Tuning a minibinder against a Companilactobacillus DUF1659 protein

Our target is a DUF1659 domain-containing protein from Companilactobacillus: MNWKKTSIIVTMGNDKYPKKVKATTYNNIVQDPTEEQIKAFVDGLLLLSDGDVYYSTQVIKHDLVNVAE

We start from this 94-residue minibinder: SEKELRKKIDRLLEKRKGNNKGLKKFFDKYESNLKEAIYKVLYIISGALSLFKDEDEDFSPEDFDENDASQIAKSSFKSLKSDLEEILEEELAQ

Predicted complex (target, then binder):
Amino acid sequence: MNWKKTSIIVTMGNDKYPKKVKATTYNNIVQDPTEEQIKAFVDGLLLLSDGDVYYSTQVIKHDLVNVAE
Amino acid sequence: SEKELRKKIDRLLEKRKGNNKGLKKFFDKYESNLKEAIYKVLYIISGALSLFKDEDEDFSPEDFDENDASQIAKSSFKSLKSDLEEILEEELAQ
Repeated sequence: MNWKKTSIIVTMGNDKYPKKVKATTYNNIVQDPTEEQIKAFVDGLLLLSDGDVYYSTQVIKHDLVNVAE
Repeated sequence: SEKELRKKIDRLLEKRKGNNKGLKKFFDKYESNLKEAIYKVLYIISGALSLFKDEDEDFSPEDFDENDASQIAKSSFKSLKSDLEEILEEELAQ
């Protein structure tokens, strides 16, 4: 299998959001994001927000399965 | 000086469009050590930007979206980084 792309889904809570949560998909992520990189990104998002509370990050990797012939 | 640095940060927060309440709260927390606060924000931004692939390496038309959340986030972090670096440059030049 060959890595194709990695995405993350960051879920934030805030009373201003529908259902009080917002999940955002971020594409163009490095192949193997570290917990430290994700934490820094989340911390940056919180600095740019108005009262968001961090809930979770989901990491999604897309691999290609090569079929010879 | 701390007073001069506070003035520059306050002007930055006034000039920035959009929501700045998170940044304001962060800098209010460090009102007696604003230079350290700026370095902490720059450290966060550096780590946040390291999460993303280089723009030119794997550009695909199918992944293109001018309103893409990653591009918006990267642009916001780069803009803030540039503004804070300018403030530090002015402070060090004195």

The site centres on a target helix that presents Gln37, Ala40, Phe41, Leu47 and Leu48. Beside it lie the target's Tyr26 to Val30 stretch and a loop carrying Asp50. Every structure and outcome here comes from computational prediction rather than measurement. Each step mutates the current lead, our best binder so far.

We begin with Ile44 to Val and Lys53 to Tyr. The isoleucine rests on target Asp43 and Leu47, while the lysine meets target Trp3, Asn28 and Ile29. Relative to the current lead, the pair makes a far poorer predicted binder. No reliable pose emerges, so contacts cannot tell us why.

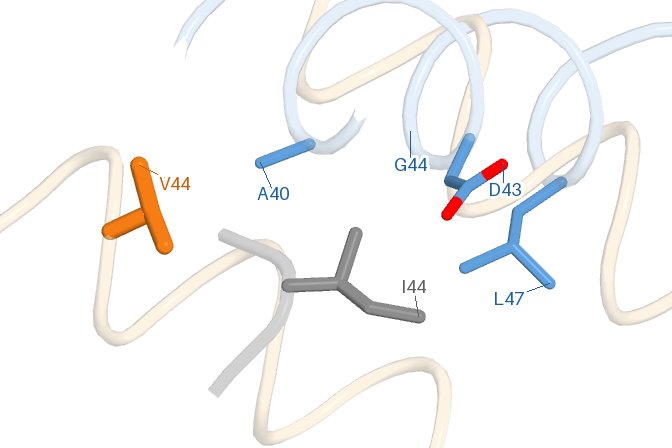
Ile44 to Val, overlaid on the lead's pose near target Asp43 and Leu47, with the old side chain gray, the new orange and the target blue. These views use one predicted model apiece and draw its polar contacts as dashes; some don't hold up in repeat predictions, and the text doesn't count them.

Next come Asn19 to Gln, Asp58 to Glu and Phe77 to Val. On the target, the asparagine touches Asp50, the aspartate grazes Lys4, and the phenylalanine covers Phe41, Gly44, Leu45 and Leu48. Introduce these and you get a steep decline in predicted binding. None of the new residues holds a contact, and valine is probably too short to reach that hydrophobic patch.

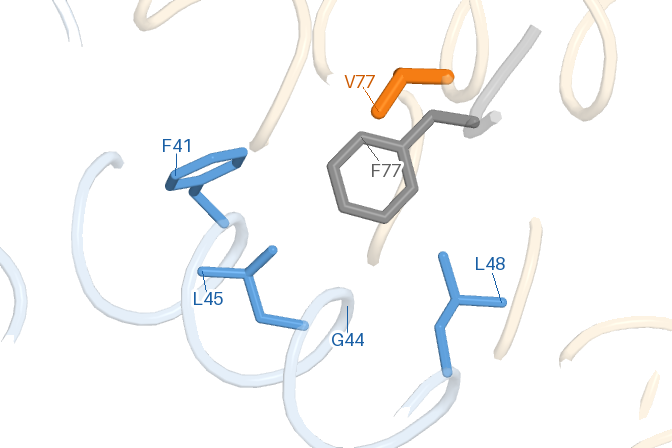
Phe77 to Val, with target Phe41, Gly44, Leu45 and Leu48.

Now take Asn19 to Leu, beside target Asp50, and Lys53 to Val, against target Trp3, Asn28 and Ile29. This variant is predicted to bind less avidly than the current lead. Valine keeps the backbone hydrogen bond to target Asn28 but misses Trp3, and binder Ser50 loses a hydrogen bond to target Gln37. Either loss could contribute.

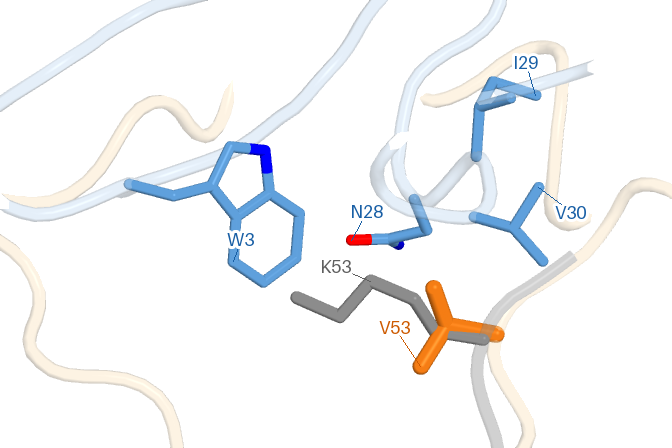
Lys53 to Val, with target Trp3, Asn28 and Ile29.

The following step combines Val41 to Ala, Phe52 to Tyr and Phe77 to Val. The original valine touches target Leu47, and both phenylalanines meet target Phe41. Compared with the current lead, this is a much poorer binder in the prediction, with no dependable pose. Shrinking two hydrophobic side chains while adding a hydroxyl to another may undermine the core of the interface.

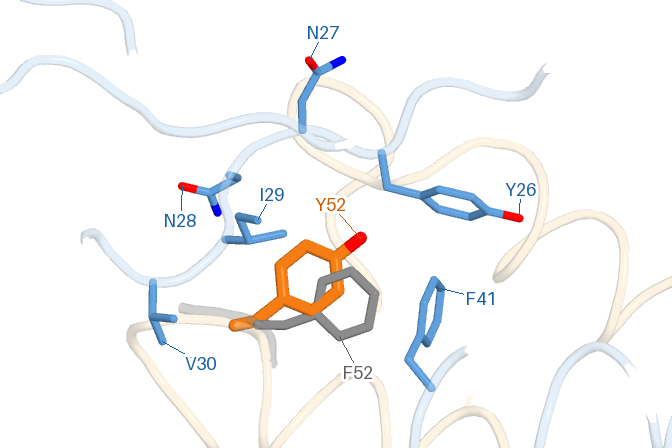
Phe52 to Tyr, with target Ile29 and Phe41.

Consider Leu23 to Met and Ser70 to Ile, whose original residues hydrogen-bond to the target backbone at Leu47 and Asn27, respectively. Make both and you get a large drop in computed binding. The placement is uncertain, though isoleucine lacks the hydroxyl that serine offers to the backbone, which may matter.

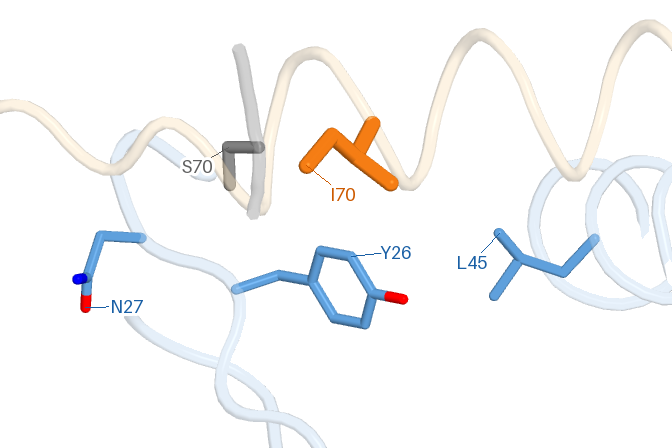
Ser70 to Ile, overlaid on the lead's pose near target Tyr26 and Asn27.

We turn to Leu51 to Glu, Phe52 to Met and Glu62 to Ser. The first two positions sit against target Ile29 and Phe41, and the third brushes target Lys4. The variant is expected to bind far less avidly than the current lead, and it finds no convincing pose. Burying a charge at position 51 is a plausible cost.

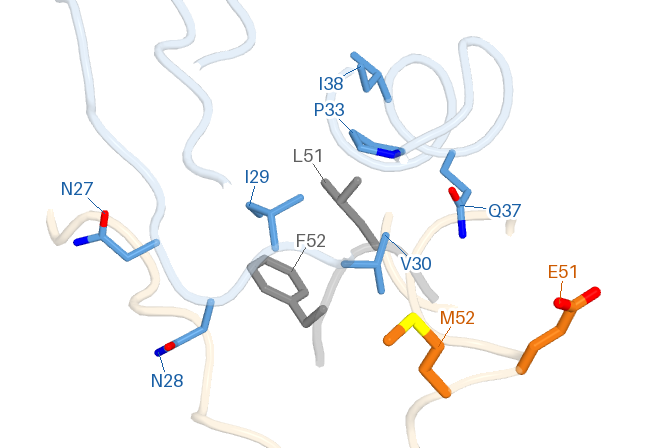
Leu51 to Glu and Phe52 to Met, overlaid on the lead's pose near target Ile29, Val30 and Gln37.

What about Asn19 to Lys, beside target Asp50, with Phe77 to Met, over the target's Phe41 patch? Relative to the current lead, these give a roughly equivalent predicted binder, and the lead stays. The lysine has no stable partner, but methionine reaches everything the ring did, and binder Asn20 and Lys21 gain hydrogen bonds to the target backbone. A long, flexible hydrophobe can apparently stand in at position 77.

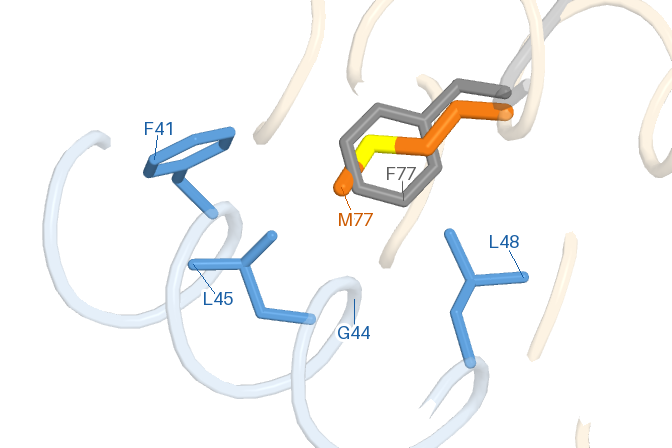
Phe77 to Met, with target Phe41, Gly44, Leu45 and Leu48.

Now we try Ala69 to Glu, Ser70 to Phe and Leu80 to Met, along one binder helix. On the target, the alanine touches Tyr26, the serine bonds to Asn27, and the leucine skims Leu48. Introduce them and predicted binding declines. The glutamate reaches target Thr24, and the new ring spreads over target Tyr26, Asn28, Ile29 and Phe41. But the serine's bond disappears, binder Phe52 leaves target Ile29, and binder Lys53 loses its backbone bond. The ring may be displacing useful neighbours.

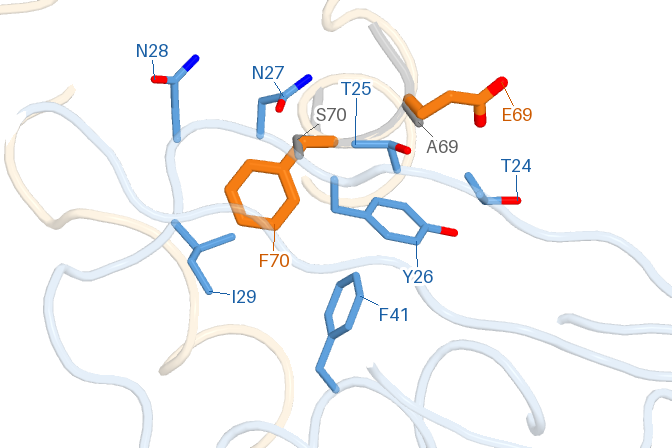
Ser70 to Phe and Ala69 to Glu, with target Thr24, Tyr26, Ile29 and Phe41.

Our next pair is Gly47 to Ile and Ser70 to Thr. The glycine scarcely reaches target Gln37 and Ala40, while the serine bonds to the backbone of target Asn27. This variant is predicted to bind more avidly, and it becomes the current lead, with both mutations carried forward. Isoleucine lies against target Glu36, Gln37 and Ala40, and threonine preserves the hydrogen bond. Binder Ile44 and Ala48 also settle onto target Ala40, although Ile44 leaves target Leu47. Filling a gap while keeping the hydroxyl probably helps, but neither mutation is tested alone.

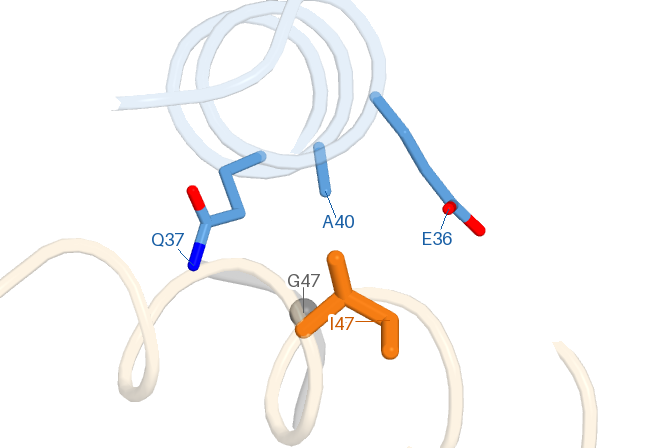
Gly47 to Ile, with target Glu36, Gln37 and Ala40.

From there we make Ser50 to Lys, Leu51 to Val and Leu80 to Ala. The serine hydrogen-bonds to target Gln37, the first leucine nestles among target Ile29, Gln37 and Phe41, and the second grazes target Leu48. Against the current lead, the result is a much poorer predicted binder, with no trustworthy pose. Losing the hydroxyl and shortening its neighbour may loosen the hold around target Gln37.

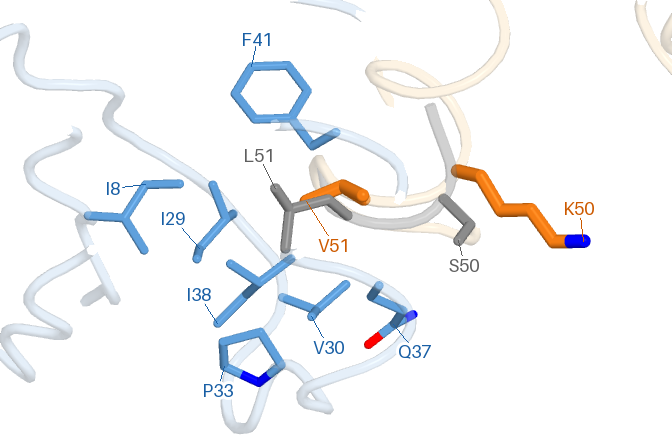
Leu51 to Val and Ser50 to Lys, with target Ile29, Gln37 and Phe41.

Next are Arg16 to Glu and Leu23 to Tyr. The arginine lightly touches target Leu48, and the leucine both leans on target Leu47 and bonds to its backbone. Put these in and you get weaker modelled binding. Tyrosine keeps those contacts and adds target Leu48, while glutamate has no lasting partner and binder Lys21 loses its salt bridge to target Asp50. A new negative charge near that acidic loop could be unfavourable.

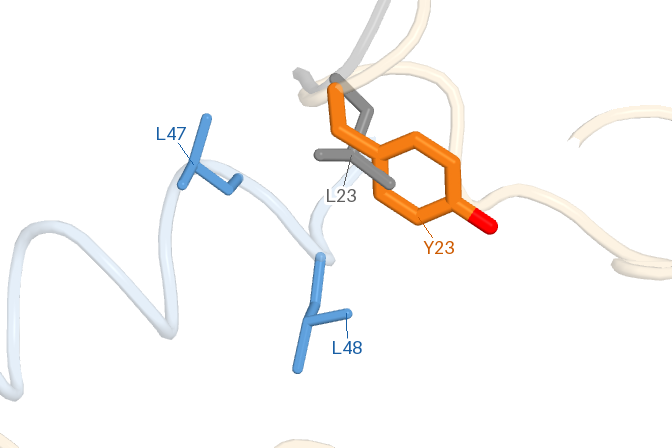
Leu23 to Tyr, with target Leu47 and Leu48.

Take Asn19 to Tyr, Phe26 to Asp and Ile44 to Phe. On the target, the asparagine meets Asp50, the phenylalanine Leu47, and the isoleucine Ala40 and Asp43. The variant is expected to bind much less avidly than the current lead. Tyrosine finds no regular partner, the ring at position 44 shifts to target Gly44 and Leu47, and binder Leu23 loses its packing there. Aspartate still touches target Leu47, probably a poor match of charge to hydrocarbon.

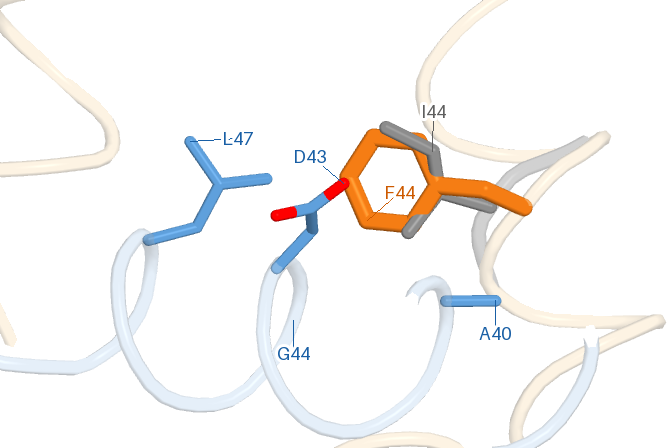
Ile44 to Phe, with target Ala40, Asp43, Gly44 and Leu47.

Another step brings Leu51 to Phe, Glu62 to Phe and Phe77 to Leu. Binder positions 51 and 77 both touch target Phe41, while the glutamate has no consistent contact. Relative to the current lead, these make a far weaker computed binder. The ring at 51 adds target Ile8, Pro33 and Ile38, the ring at 62 stays unengaged, and leucine at 77 misses target Leu45. Crowding in one place and a gap in another might explain it.

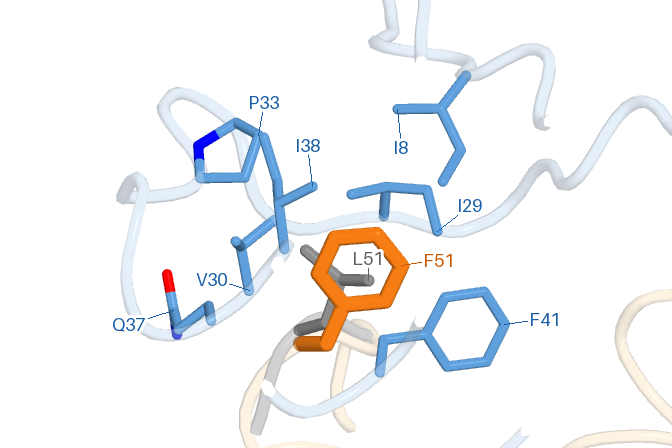
Leu51 to Phe, with target Ile8, Pro33, Ile38 and Phe41.

We then pair Leu51 to Tyr with Phe77 to Gly, again replacing two partners of target Phe41. Introduce both and predicted binding falls sharply. There is no reliable pose to inspect, but glycine removes the side chain and tends to destabilise helices, and tyrosine may be too bulky.

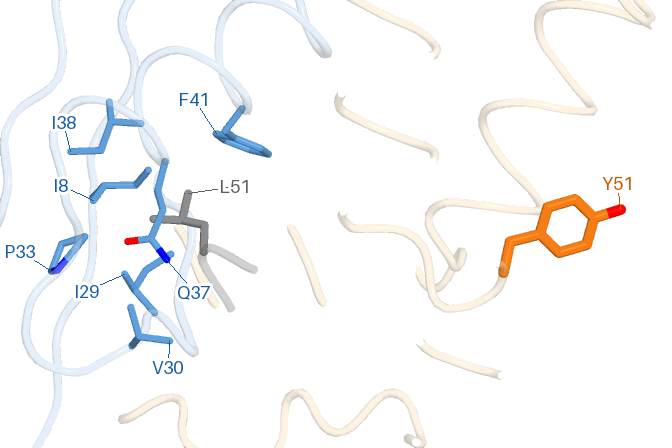
Leu51 to Tyr, overlaid on the lead's pose near target Ile29, Gln37 and Phe41.

Now come Lys53 to Ser and Phe77 to Tyr. In this lead, the lysine touches target Trp3, Asn28 and Val30, and the phenylalanine covers the target's Phe41 patch. The variant is predicted to bind far less avidly than the current lead, and its placement is unresolved. Tyrosine's hydroxyl may sit badly in a nonpolar patch, though shortening the lysine could also matter.

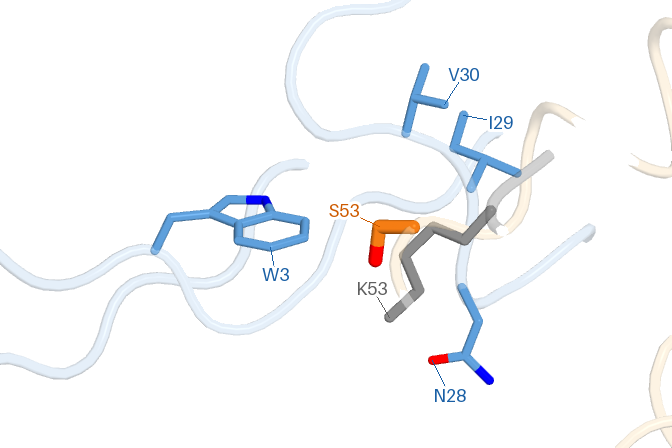
Lys53 to Ser, with target Trp3, Asn28 and Val30.

Consider Ala48 to Arg with Phe77 to Leu. The alanine sits against target Ala40 and Phe41, the latter shared with the binder's phenylalanine. Compared with the current lead, this is a much poorer modelled binder, lacking a credible pose. Arginine probably cannot fit where a methyl group sits, although leucine may share the blame.

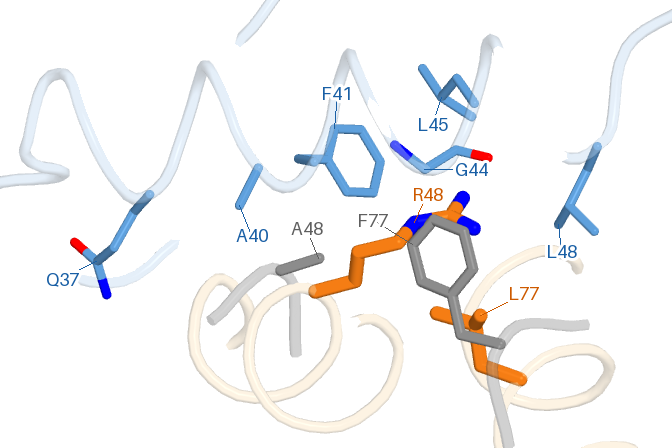
Ala48 to Arg and Phe77 to Leu, with target Ala40, Phe41 and Leu45.

We move to Lys21 to Gln, Phe52 to Met and Phe77 to Val. The lysine forms a salt bridge with target Asp50, and both rings contact target Phe41. Make these mutations and you get a severe decline in expected binding. No clear pose remains, perhaps because both aromatic partners are removed together.

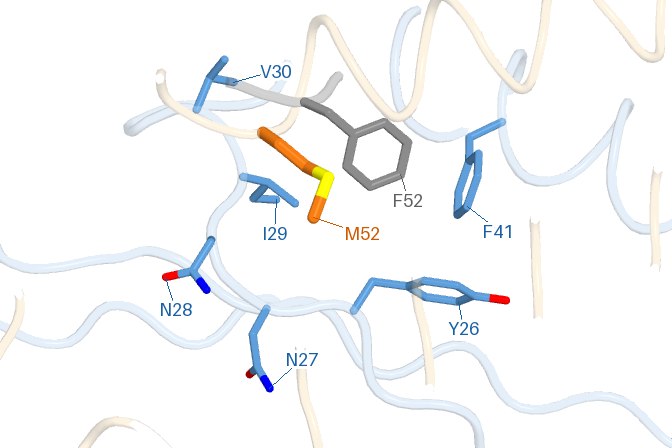
Phe52 to Met, with target Ile29 and Phe41.

Now take Arg16 to Tyr, Asn19 to Arg and Phe64 to Glu. The original arginine grazes target Leu48, the asparagine touches target Asp50, and the phenylalanine has no stable partner. This variant is expected to bind more avidly than the current lead, and it takes over. Binder Tyr16 and Arg19 both lie against target Leu48, joined by binder Leu23 and Leu80, while the glutamate just brushes target Asn28. The salt bridge to target Asp50 is lost, so it seems dispensable. Enclosing target Leu48 is a plausible source of the gain, though we cannot credit any one mutation.

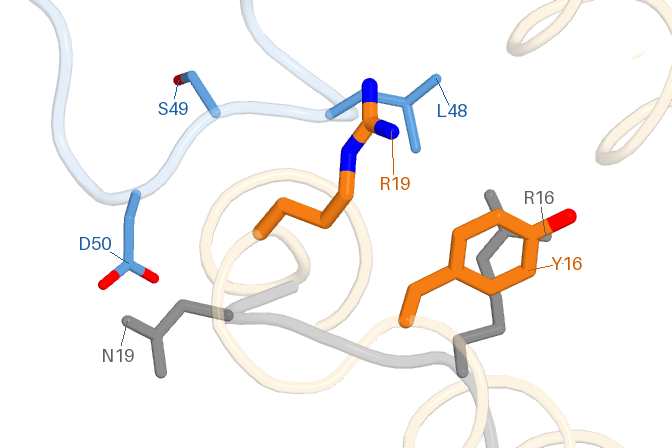
Asn19 to Arg and Arg16 to Tyr, with target Leu48, Ser49 and Asp50.

The best design overall carries Arg16 to Tyr, Asn19 to Arg, Gly47 to Ile, Phe64 to Glu and Ser70 to Thr. It is predicted to bind better than the starting design, with a confidently modelled interface. Here is its sequence: SEKELRKKIDRLLEKYKGRNKGLKKFFDKYESNLKEAIYKVLYIISIALSLFKDEDEDFSPEDEDENDATQIAKSSFKSLKSDLEEILEEELAQ

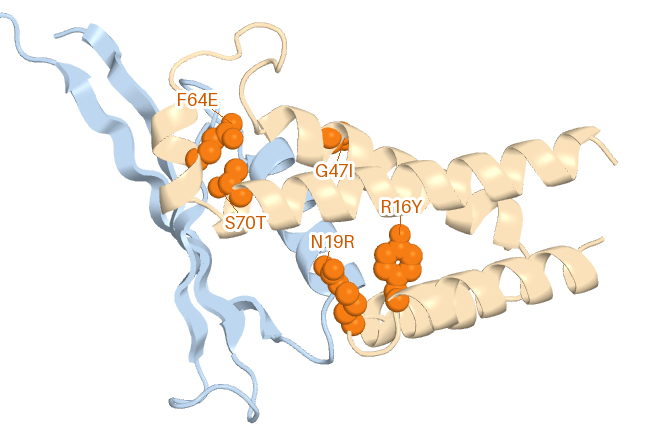
The final complex, with the target pale blue, the binder pale orange and the side chains that differ from the start as orange spheres.

So what does this target want? Because the mutations come in groups, lessons about single positions are inferences. The predictions favour a fitted hydrophobic core around target Phe41, with a small alanine at binder position 48, leucine at 51, phenylalanine at 52, and phenylalanine or perhaps methionine at 77. Around it, they favour isoleucines at binder positions 44 and 47 against target Ala40, nonpolar cover for target Leu47, and long or aromatic side chains at 16 and 19 to enclose target Leu48.

They also favour small hydroxyl-bearing residues at binder positions 50 and 70, bonding to target Gln37 and Asn27, and intact backbone bonds from 23, 51 and 53. They discourage putting charge on the hydrophobic face, shortening or adding a hydroxyl at position 77, and adding bulk at 51 or 70, where extra contacts come with weaker predicted binding.